# Mutating a nanobody against ecotin

The target was ecotin from Pseudomonas aeruginosa: AKLDEKVPYPKADAGFTRQVIHLPKQDTEDAFKVEIIAGKTLEADCNQQRLGGELEEHTLEGWGYSYYRLDKVSGPMSTMMACPGQKKEQRFIPVVGEGFLLRYNSKLPIVVYAPKDVEVRYRIWSASEKVEKAVSE

The starting nanobody, numbered sequentially along its chain, was: EVQLVESGGGLVQAGGSLRLSCAASGSISHKHFMGWYRQAPGKQRVVVASINEFGPGMYSNSVKGRFTISRDNAKNTVYLQMNSLKPEDTAVYYCWLHQSRKSSYWGQGTQVTVSS

Co-folded model of the target and the binder:
């Protein structure tokens, strides 16, 4: 599937890429969510690392369709543990923040603009079928 | 509503130390991050250090080994101990608090100036 050229999604600015996710159709899409996973592969030791950022929703004027921007990515940040004897390895370091969990709608693409050194991945979440009762205590 | 009040900025010679404080008040959730960003003249605001309620602190590469973030949970206050200061550390330092979904708060900033 390709992004519909009749819809005037903006071209990516210099230093950015336009990433597109096409979701498969599901019978009951309210039972699903899409997690956008942005990040960079960086050399890391035993310390915890993260990047920071917010995925901002924008509306395409006149069309009512959403697109998303990750304009600023902060970090990396890491803890300060000693890592004796451990060698560094390449690890995908995620961007942590708000706006990354989206409603599932297979009828529209998810269009994300991110800096060119940021990889955009996604994961589909599904609700369990069983709904449990809470316990009075 | 959360309010953040920074203190402790000032003028210091290179190699010196400063300690910043940020007191948070208001409706603060149990899960939150507090920390510090800084903005040098003509530059974008960048992260310096952060800490959740339990630690440990996390640091940008530019300050690791020189700065230490800590917190006093009883006072809802975070501290930034800034040692071995360099002229490149000159900036307005902003206290920051992030809690669940779309609740990020900023202080008014405190100036740190490191002279050579």
């Amino acid at each position: 599937a390709k992004l519909d050229e009749k819809v005037p999604y903006p071209k990516a600015d210099a230093g950015f890429t336009r990433q597109v996710i096409h979701l498969p159709k599901q019978d009951t899409e309210d039972a699903f969510k899409v997690e956008i996973i942005a990040g960079k592969t960086l050399e890391a030791d035993c310390n915890q690392q993260r990047l920071g950022g917010e995925l901002e929703e924008h509306t395409l004027e006149g069309w009512g369709y959403s697109y998303y921007r990750l304009d600023k990515v902060s970090g990396p940040m890491s803890t300060m543990m000693a890592c004796p004897g451990q060698k560094k390895e390449q690890r995908f370091i995620p961007v942590v923040g708000e706006g990354f969990l989206l409603r599932y709608n297979s009828k529209l693409p998810i269009v994300v603009y991110a800096p060119k050194d940021v990889e955009v991945r996604y994961r589909i979440w599904s609700a369990s079928e069983k709904v449990e009762k809470a316990v009075s205590e | 509503e959360v309010q953040l009040v920074e203190s402790g900025g000032g003028l210091v010679q290179a190699g010196g130390s400063l300690r910043l404080s940020c007191a948070a008040s208001g409706s603060i959730s149990h899960k939150h991050f507090m920390g510090w960003y800084r903005q040098a003249p003509g530059k974008q605001r960048v992260v310096v250090a952060s800490i959740n309620e339990f630690g440990p602190g996390m640091y940008s590469n530019s300050v690791k080994g020189r700065f230490t973030i800590s917190r006093d949970n009883a006072k809802n206050t975070v501290y930034l101990q800034m040692n071995s200061l360099k002229p490149e550390d000159t900036a307005v330092y902003y206290c920051w608090l992030h809690q669940s979904r779309k609740s990020s708060y900023w202080g008014q900033g405190t100036q740190v100036t490191v002279s050579s």

All structures and binding outcomes described here were computed, and none was measured.

1. Met58Ser, in the binder's CDR2 loop, was predicted to destabilize the complex. Methionine had rested against target Gln49, Arg50, Met77, Ser78 and Thr79, a patch that serine was probably too short to cover. The variant could not be placed reliably, and the starting design remained the parent sequence.

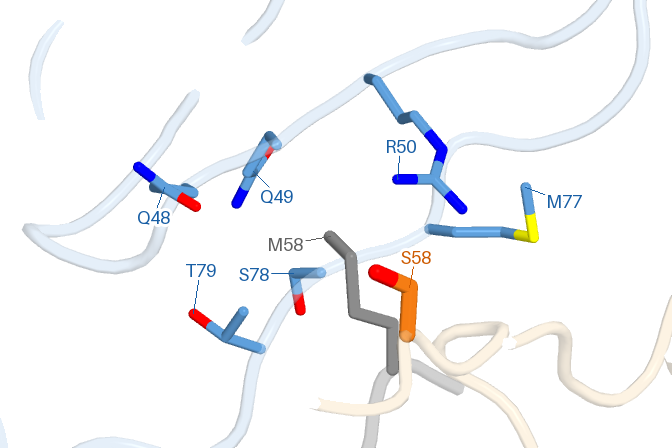
Met58Ser, with the old side chain gray, the new one orange, and target residues including Arg50, Met77 and Thr79 blue. These views use one predicted model apiece and draw its polar contacts as dashes; some don't hold up in repeat predictions, and the text doesn't count them.

2. Pro56Ile was superior by the score and was kept. Isoleucine only grazed target Thr79, where proline had packed, but binder Gln44 now reached target Lys72, binder Val47 made a backbone hydrogen bond to target Ser74, and binder Met58 met target Gln48. Removing the rigid proline may have let the nanobody settle more closely.

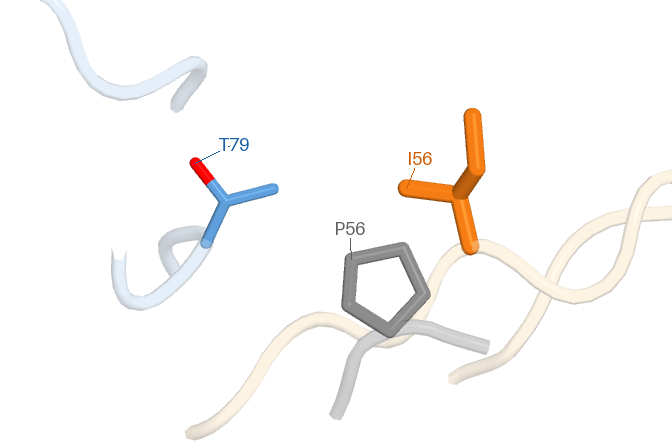
Pro56Ile beside target Thr79.

3. Phe33Tyr, Ile56Leu and Tyr59Trp together were far inferior by the score and were dropped. Binder Phe33 had leaned on target Arg50, while binder Tyr59 had paired backbones with target Ser78 and touched target Met80. No trustworthy binding geometry emerged, and no single mutation could be blamed.

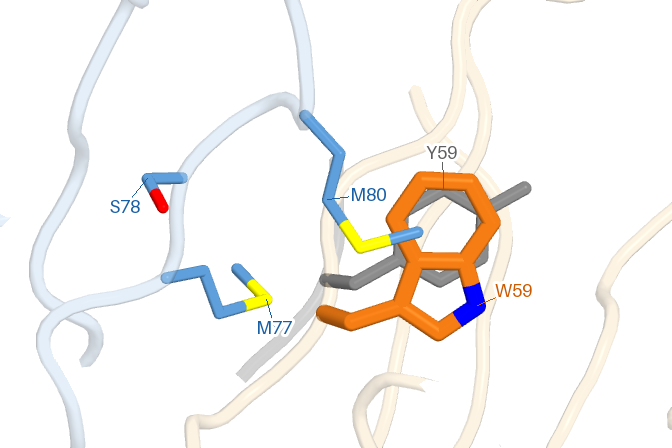
Tyr59Trp with target Met77, Ser78 and Met80.

4. Ser50Gln was inferior by the score, so serine stayed. Both residues hydrogen-bonded to target Arg50 and touched target Met77. However, binder Val47 lost its backbone bond to target Ser74, and binder His98 left target Val96, suggesting that the longer side chain nudged the surfaces apart.

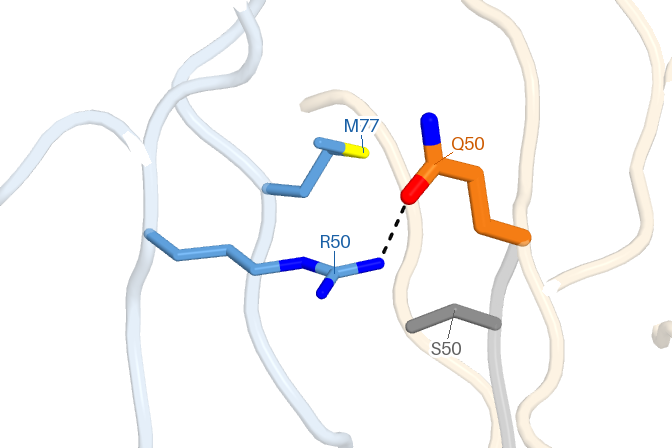
Ser50Gln near target Arg50 and Met77.

5. His98Leu, in CDR3, was predicted to stabilize the complex and entered the parent sequence. Like histidine, leucine lay against target Val96 and Gly97. Binder Ser104 also gained a hydrogen bond to target Glu54 and a backbone hydrogen bond and packing with target Glu98. A nonpolar side chain may have suited the valine better and helped seat the loop.

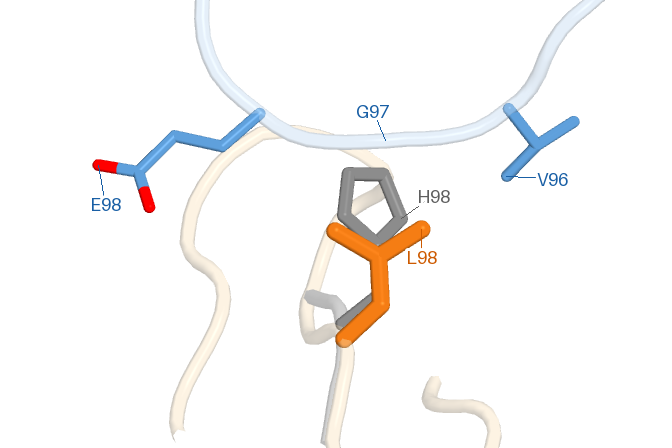
His98Leu alongside target Val96, Gly97 and Glu98.

6. Pairing Phe33Lys with Gly57Ala was predicted to destabilize the complex greatly, and neither was kept. A ring lying on target Arg50 and Val96 gave way to a positive charge near that arginine, making repulsion a plausible cause. Binder position 57 stayed marginal, while binder Val47 and Ser50 lost hold of target Ser74 and Met77, respectively.

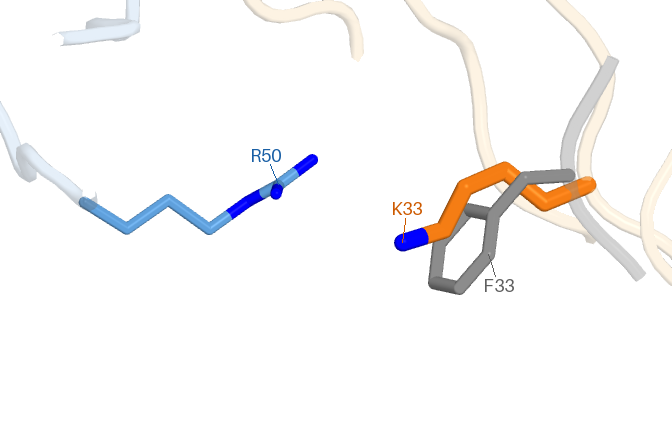
Phe33Lys near target Arg50, with the old binder laid onto the new pose.

7. With Lys102Gly and Ser103Arg, the design was superior by the score and became the parent sequence. Before and after, binder position 102 only skimmed target Gly97 through Gly99, and position 103 brushed target Glu98. The contacts did not explain the gain.

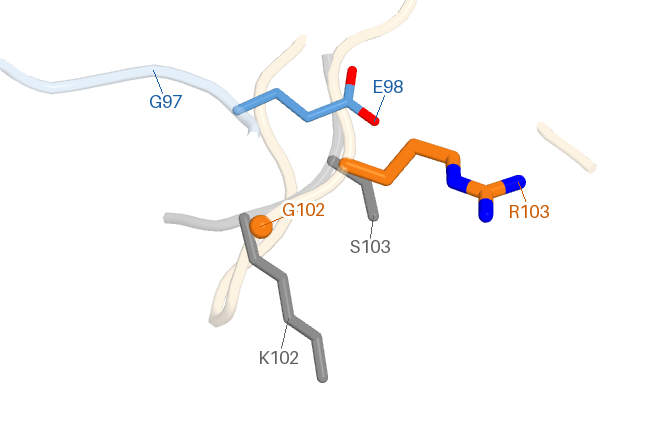
Lys102Gly and Ser103Arg beside target Gly97 and Glu98.

8. Phe33Tyr, Leu98Tyr and Ser104Arg were collectively far inferior by the score and were discarded. The tyrosines hydrogen-bonded to target Arg50 and Glu98, respectively, and the arginine formed a salt bridge with target Glu54. Yet packing on target Val96, Gly97 and Lys72 disappeared, as did the backbone bond to target Ser74. The new polar contacts apparently could not repay those losses.

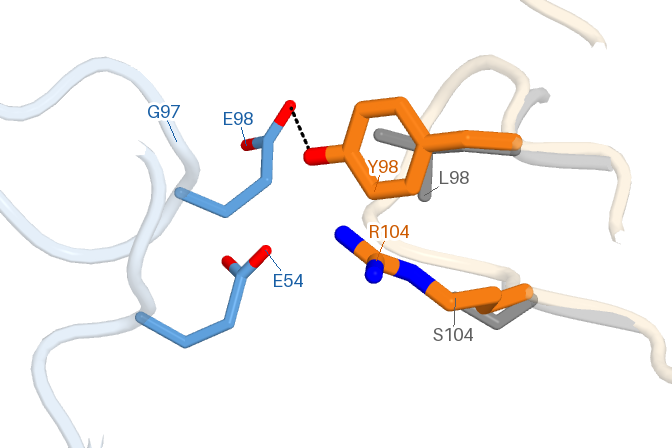
Leu98Tyr and Ser104Arg with target Glu54, Gly97 and Glu98, the old binder superimposed on the new pose.

9. Gly102Tyr was about level by the score, and glycine stayed. Where glycine had hardly reached the target, tyrosine hydrogen-bonded to target Glu35, paired backbones with target Gly99, and nestled against target Phe100, Leu101 and Trp125. These extra contacts brought no clear predicted benefit.

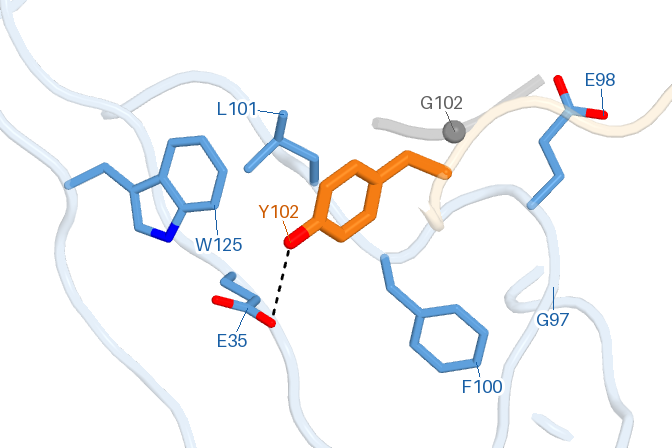
Gly102Tyr among target residues including Glu35, Phe100, Leu101 and Trp125.

10. Phe33Trp, Gly57Ser and Leu98Gly were predicted to destabilize the complex severely and were rejected. Tryptophan preserved the contacts with target Arg50 and Val96, and serine remained peripheral. Glycine gave up the packing on target Val96 and Gly97, a likely cost, although this step did not isolate it.

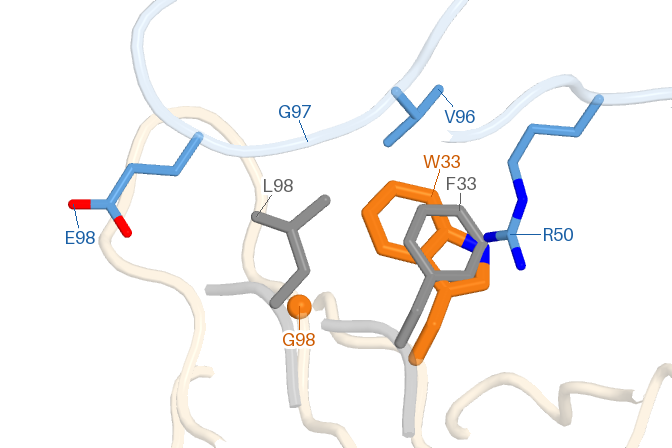
Phe33Trp and Leu98Gly with target Arg50, Val96, Gly97 and Glu98.

11. Gly57Leu proved superior by the score and was carried forward. Leucine, like glycine, scarcely met target Ser78 and Thr79, so the benefit was probably indirect. Binder Val46 gained contact with target Ser74 and binder Arg103 with target Glu98, although binder Phe33 slipped off target Arg50.

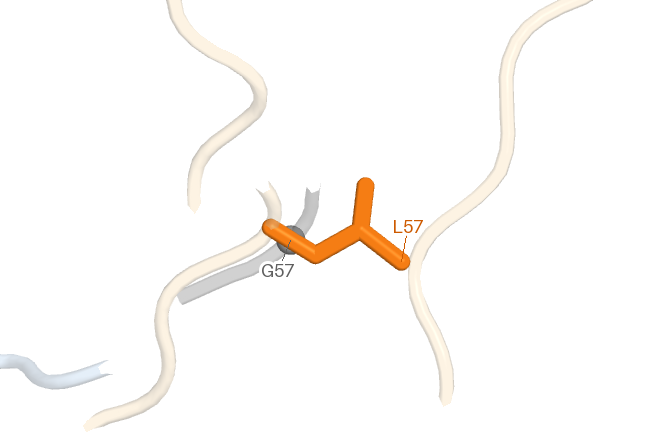
Gly57Leu, with no target residue near enough to be drawn.

12. Ser104His was predicted to destabilize the complex sharply, leaving the parent sequence unchanged. Serine had hydrogen-bonded to target Glu54 and Glu98, whereas the variant had no dependable bound arrangement. The histidine ring may have been too bulky for this polar site.

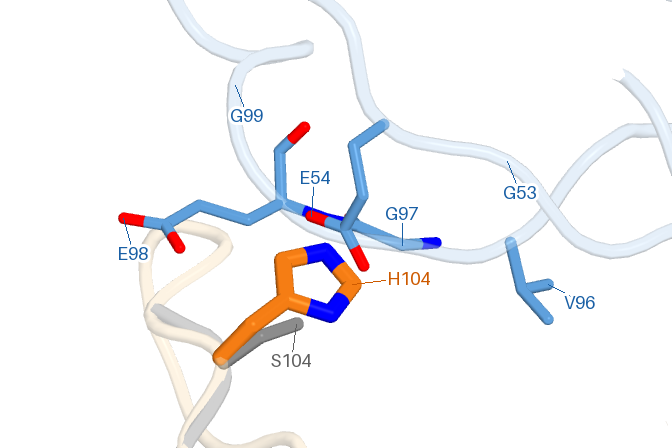
Ser104His laid onto the earlier pose, near target residues including Glu54 and Glu98.

13. The combination of Phe33Tyr and Met58Tyr was far inferior by the score and was set aside. Binder Phe33 had touched target Val96, and binder Met58 had bridged two target stretches, Gln48 to Arg50 and Met77 to Thr79. The variant's placement was uncertain. A stiff ring perhaps fitted poorly where flexible methionine had lain, though either mutation could have contributed.

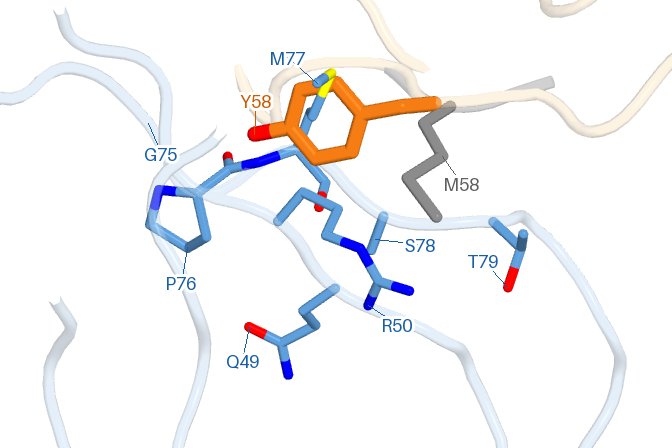
Met58Tyr laid onto the earlier pose, among target residues including Gln49, Arg50, Met77 and Thr79.

14. Ser50Pro was predicted to destabilize the complex strongly and was not adopted. Both residues touched target Met77, so the contacts offered no explanation. Proline, which lacks a backbone amide hydrogen, may have disturbed the binder's own strand.

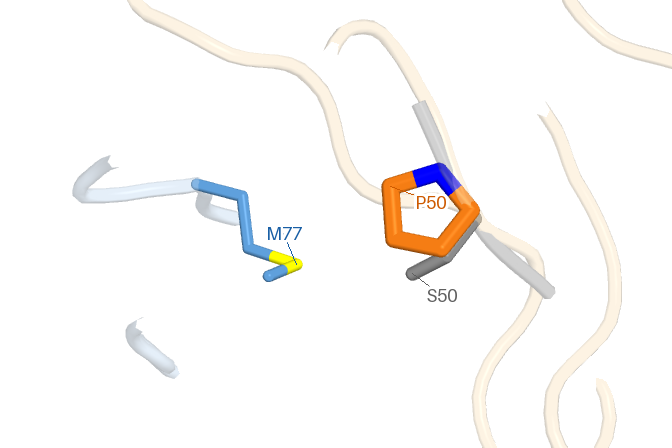
Ser50Pro next to target Met77.

15. Lys31Met, Phe33Tyr and Arg101Ser were jointly superior by the score, and all were kept. Binder Tyr33 retained the packing on target Val96 and added a hydrogen bond to target Arg50. Binder position 31 still made no steady contact, and binder Ser101 only brushed target Leu101. Elsewhere, binder Ser104 and Trp106 gained hydrogen bonds to target Glu98 and Glu54, respectively, while binder Arg103 lost its packing. The credit belonged to the set, especially since Tyr33 had also appeared in much poorer combinations.

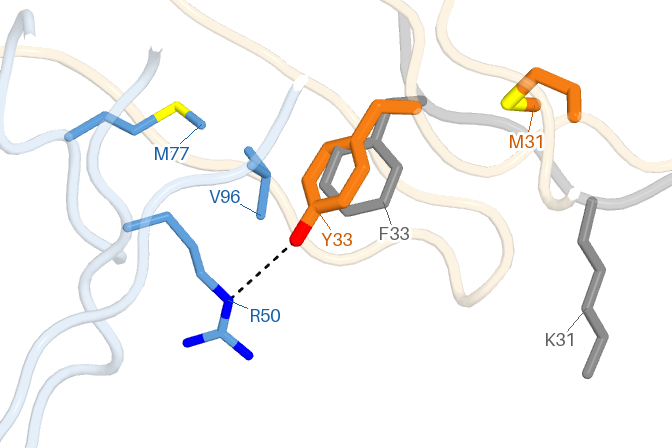
Phe33Tyr and Lys31Met with target Arg50, Met77 and Val96.

16. Leu57Phe with Leu98Asn was predicted to destabilize the complex greatly, so both leucines stayed. Binder position 57 remained peripheral, and asparagine still touched target Gly97. Despite some new contacts, the hydrogen bonds just gained by binder Ser104 and Trp106 were lost, and binder Met58 left target Gln49. A polar residue at binder position 98 may have shifted CDR3.

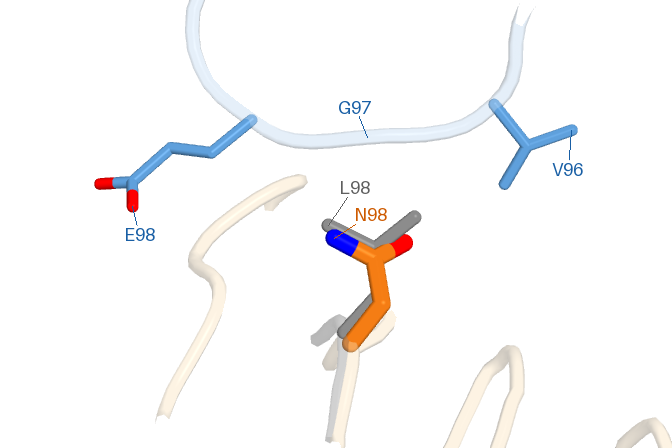
Leu98Asn beside target Val96, Gly97 and Glu98.

17. Tyr59Val left the score essentially unchanged and was not taken up. Valine preserved the backbone pairing with target Ser78 and the contact with target Met80, though binder Lys64 stopped packing against that serine. The aromatic ring seemed dispensable.

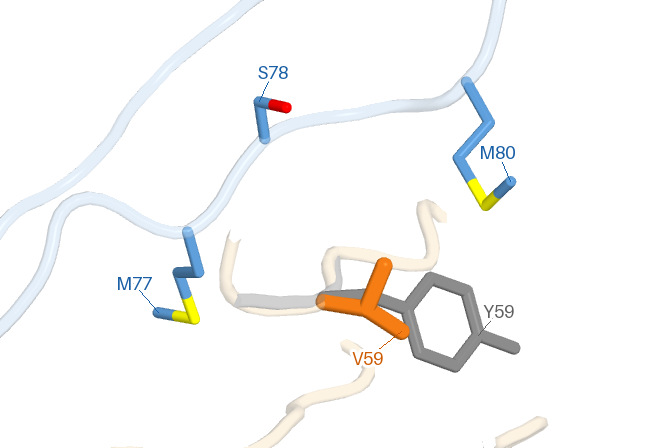
Tyr59Val with target Met77, Ser78 and Met80.

The best design came from step 15 and was far superior to the start by the score, with a confidently predicted interface. It carried Lys31Met, Phe33Tyr, Pro56Ile, Gly57Leu, His98Leu, Arg101Ser, Lys102Gly and Ser103Arg.

Its sequence was: EVQLVESGGGLVQAGGSLRLSCAASGSISHMHYMGWYRQAPGKQRVVVASINEFGILMYSNSVKGRFTISRDNAKNTVYLQMNSLKPEDTAVYYCWLLQSSGRSYWGQGTQVTVSS

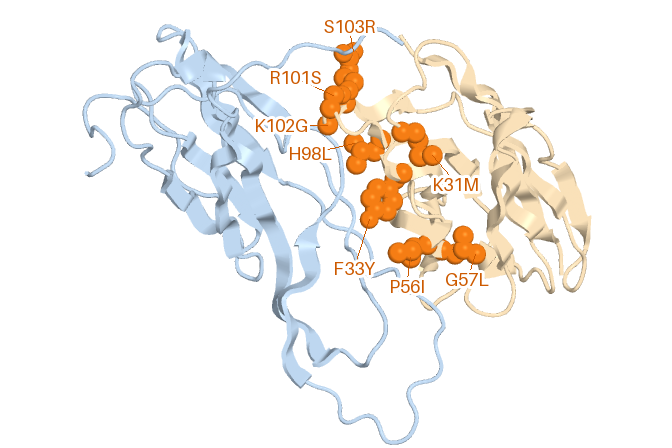
The final complex, with the target pale blue, the binder pale orange, and side chains that differ from the start as orange spheres.

The predictions favored a binder that fitted closely against ecotin's loops. Flexible binder Met58 spanned the stretches around target Arg50 and Met77, supported by backbone hydrogen bonds from binder positions 47 and 59 to target Ser74 and Ser78. The preferred binder also had an aromatic residue at 33 near target Arg50 and Val96, leucine at 98 against target Gly97, and small serines at 50 and 104. Binder Ser104 and Trp106 supplied hydrogen bonds to target Glu98 and Glu54. At the rim, binder Ile56 and Leu57 helped despite little direct contact.

The predictions argued against serine at binder position 58, glutamine or proline at 50, and histidine at 104. Less certainly, because the mutations came in groups, they disfavored a positive charge facing target Arg50 and the replacement of binder Leu98 with glycine or a polar residue. Overall, they favored new contacts only when most of the existing packing and backbone bonding survived.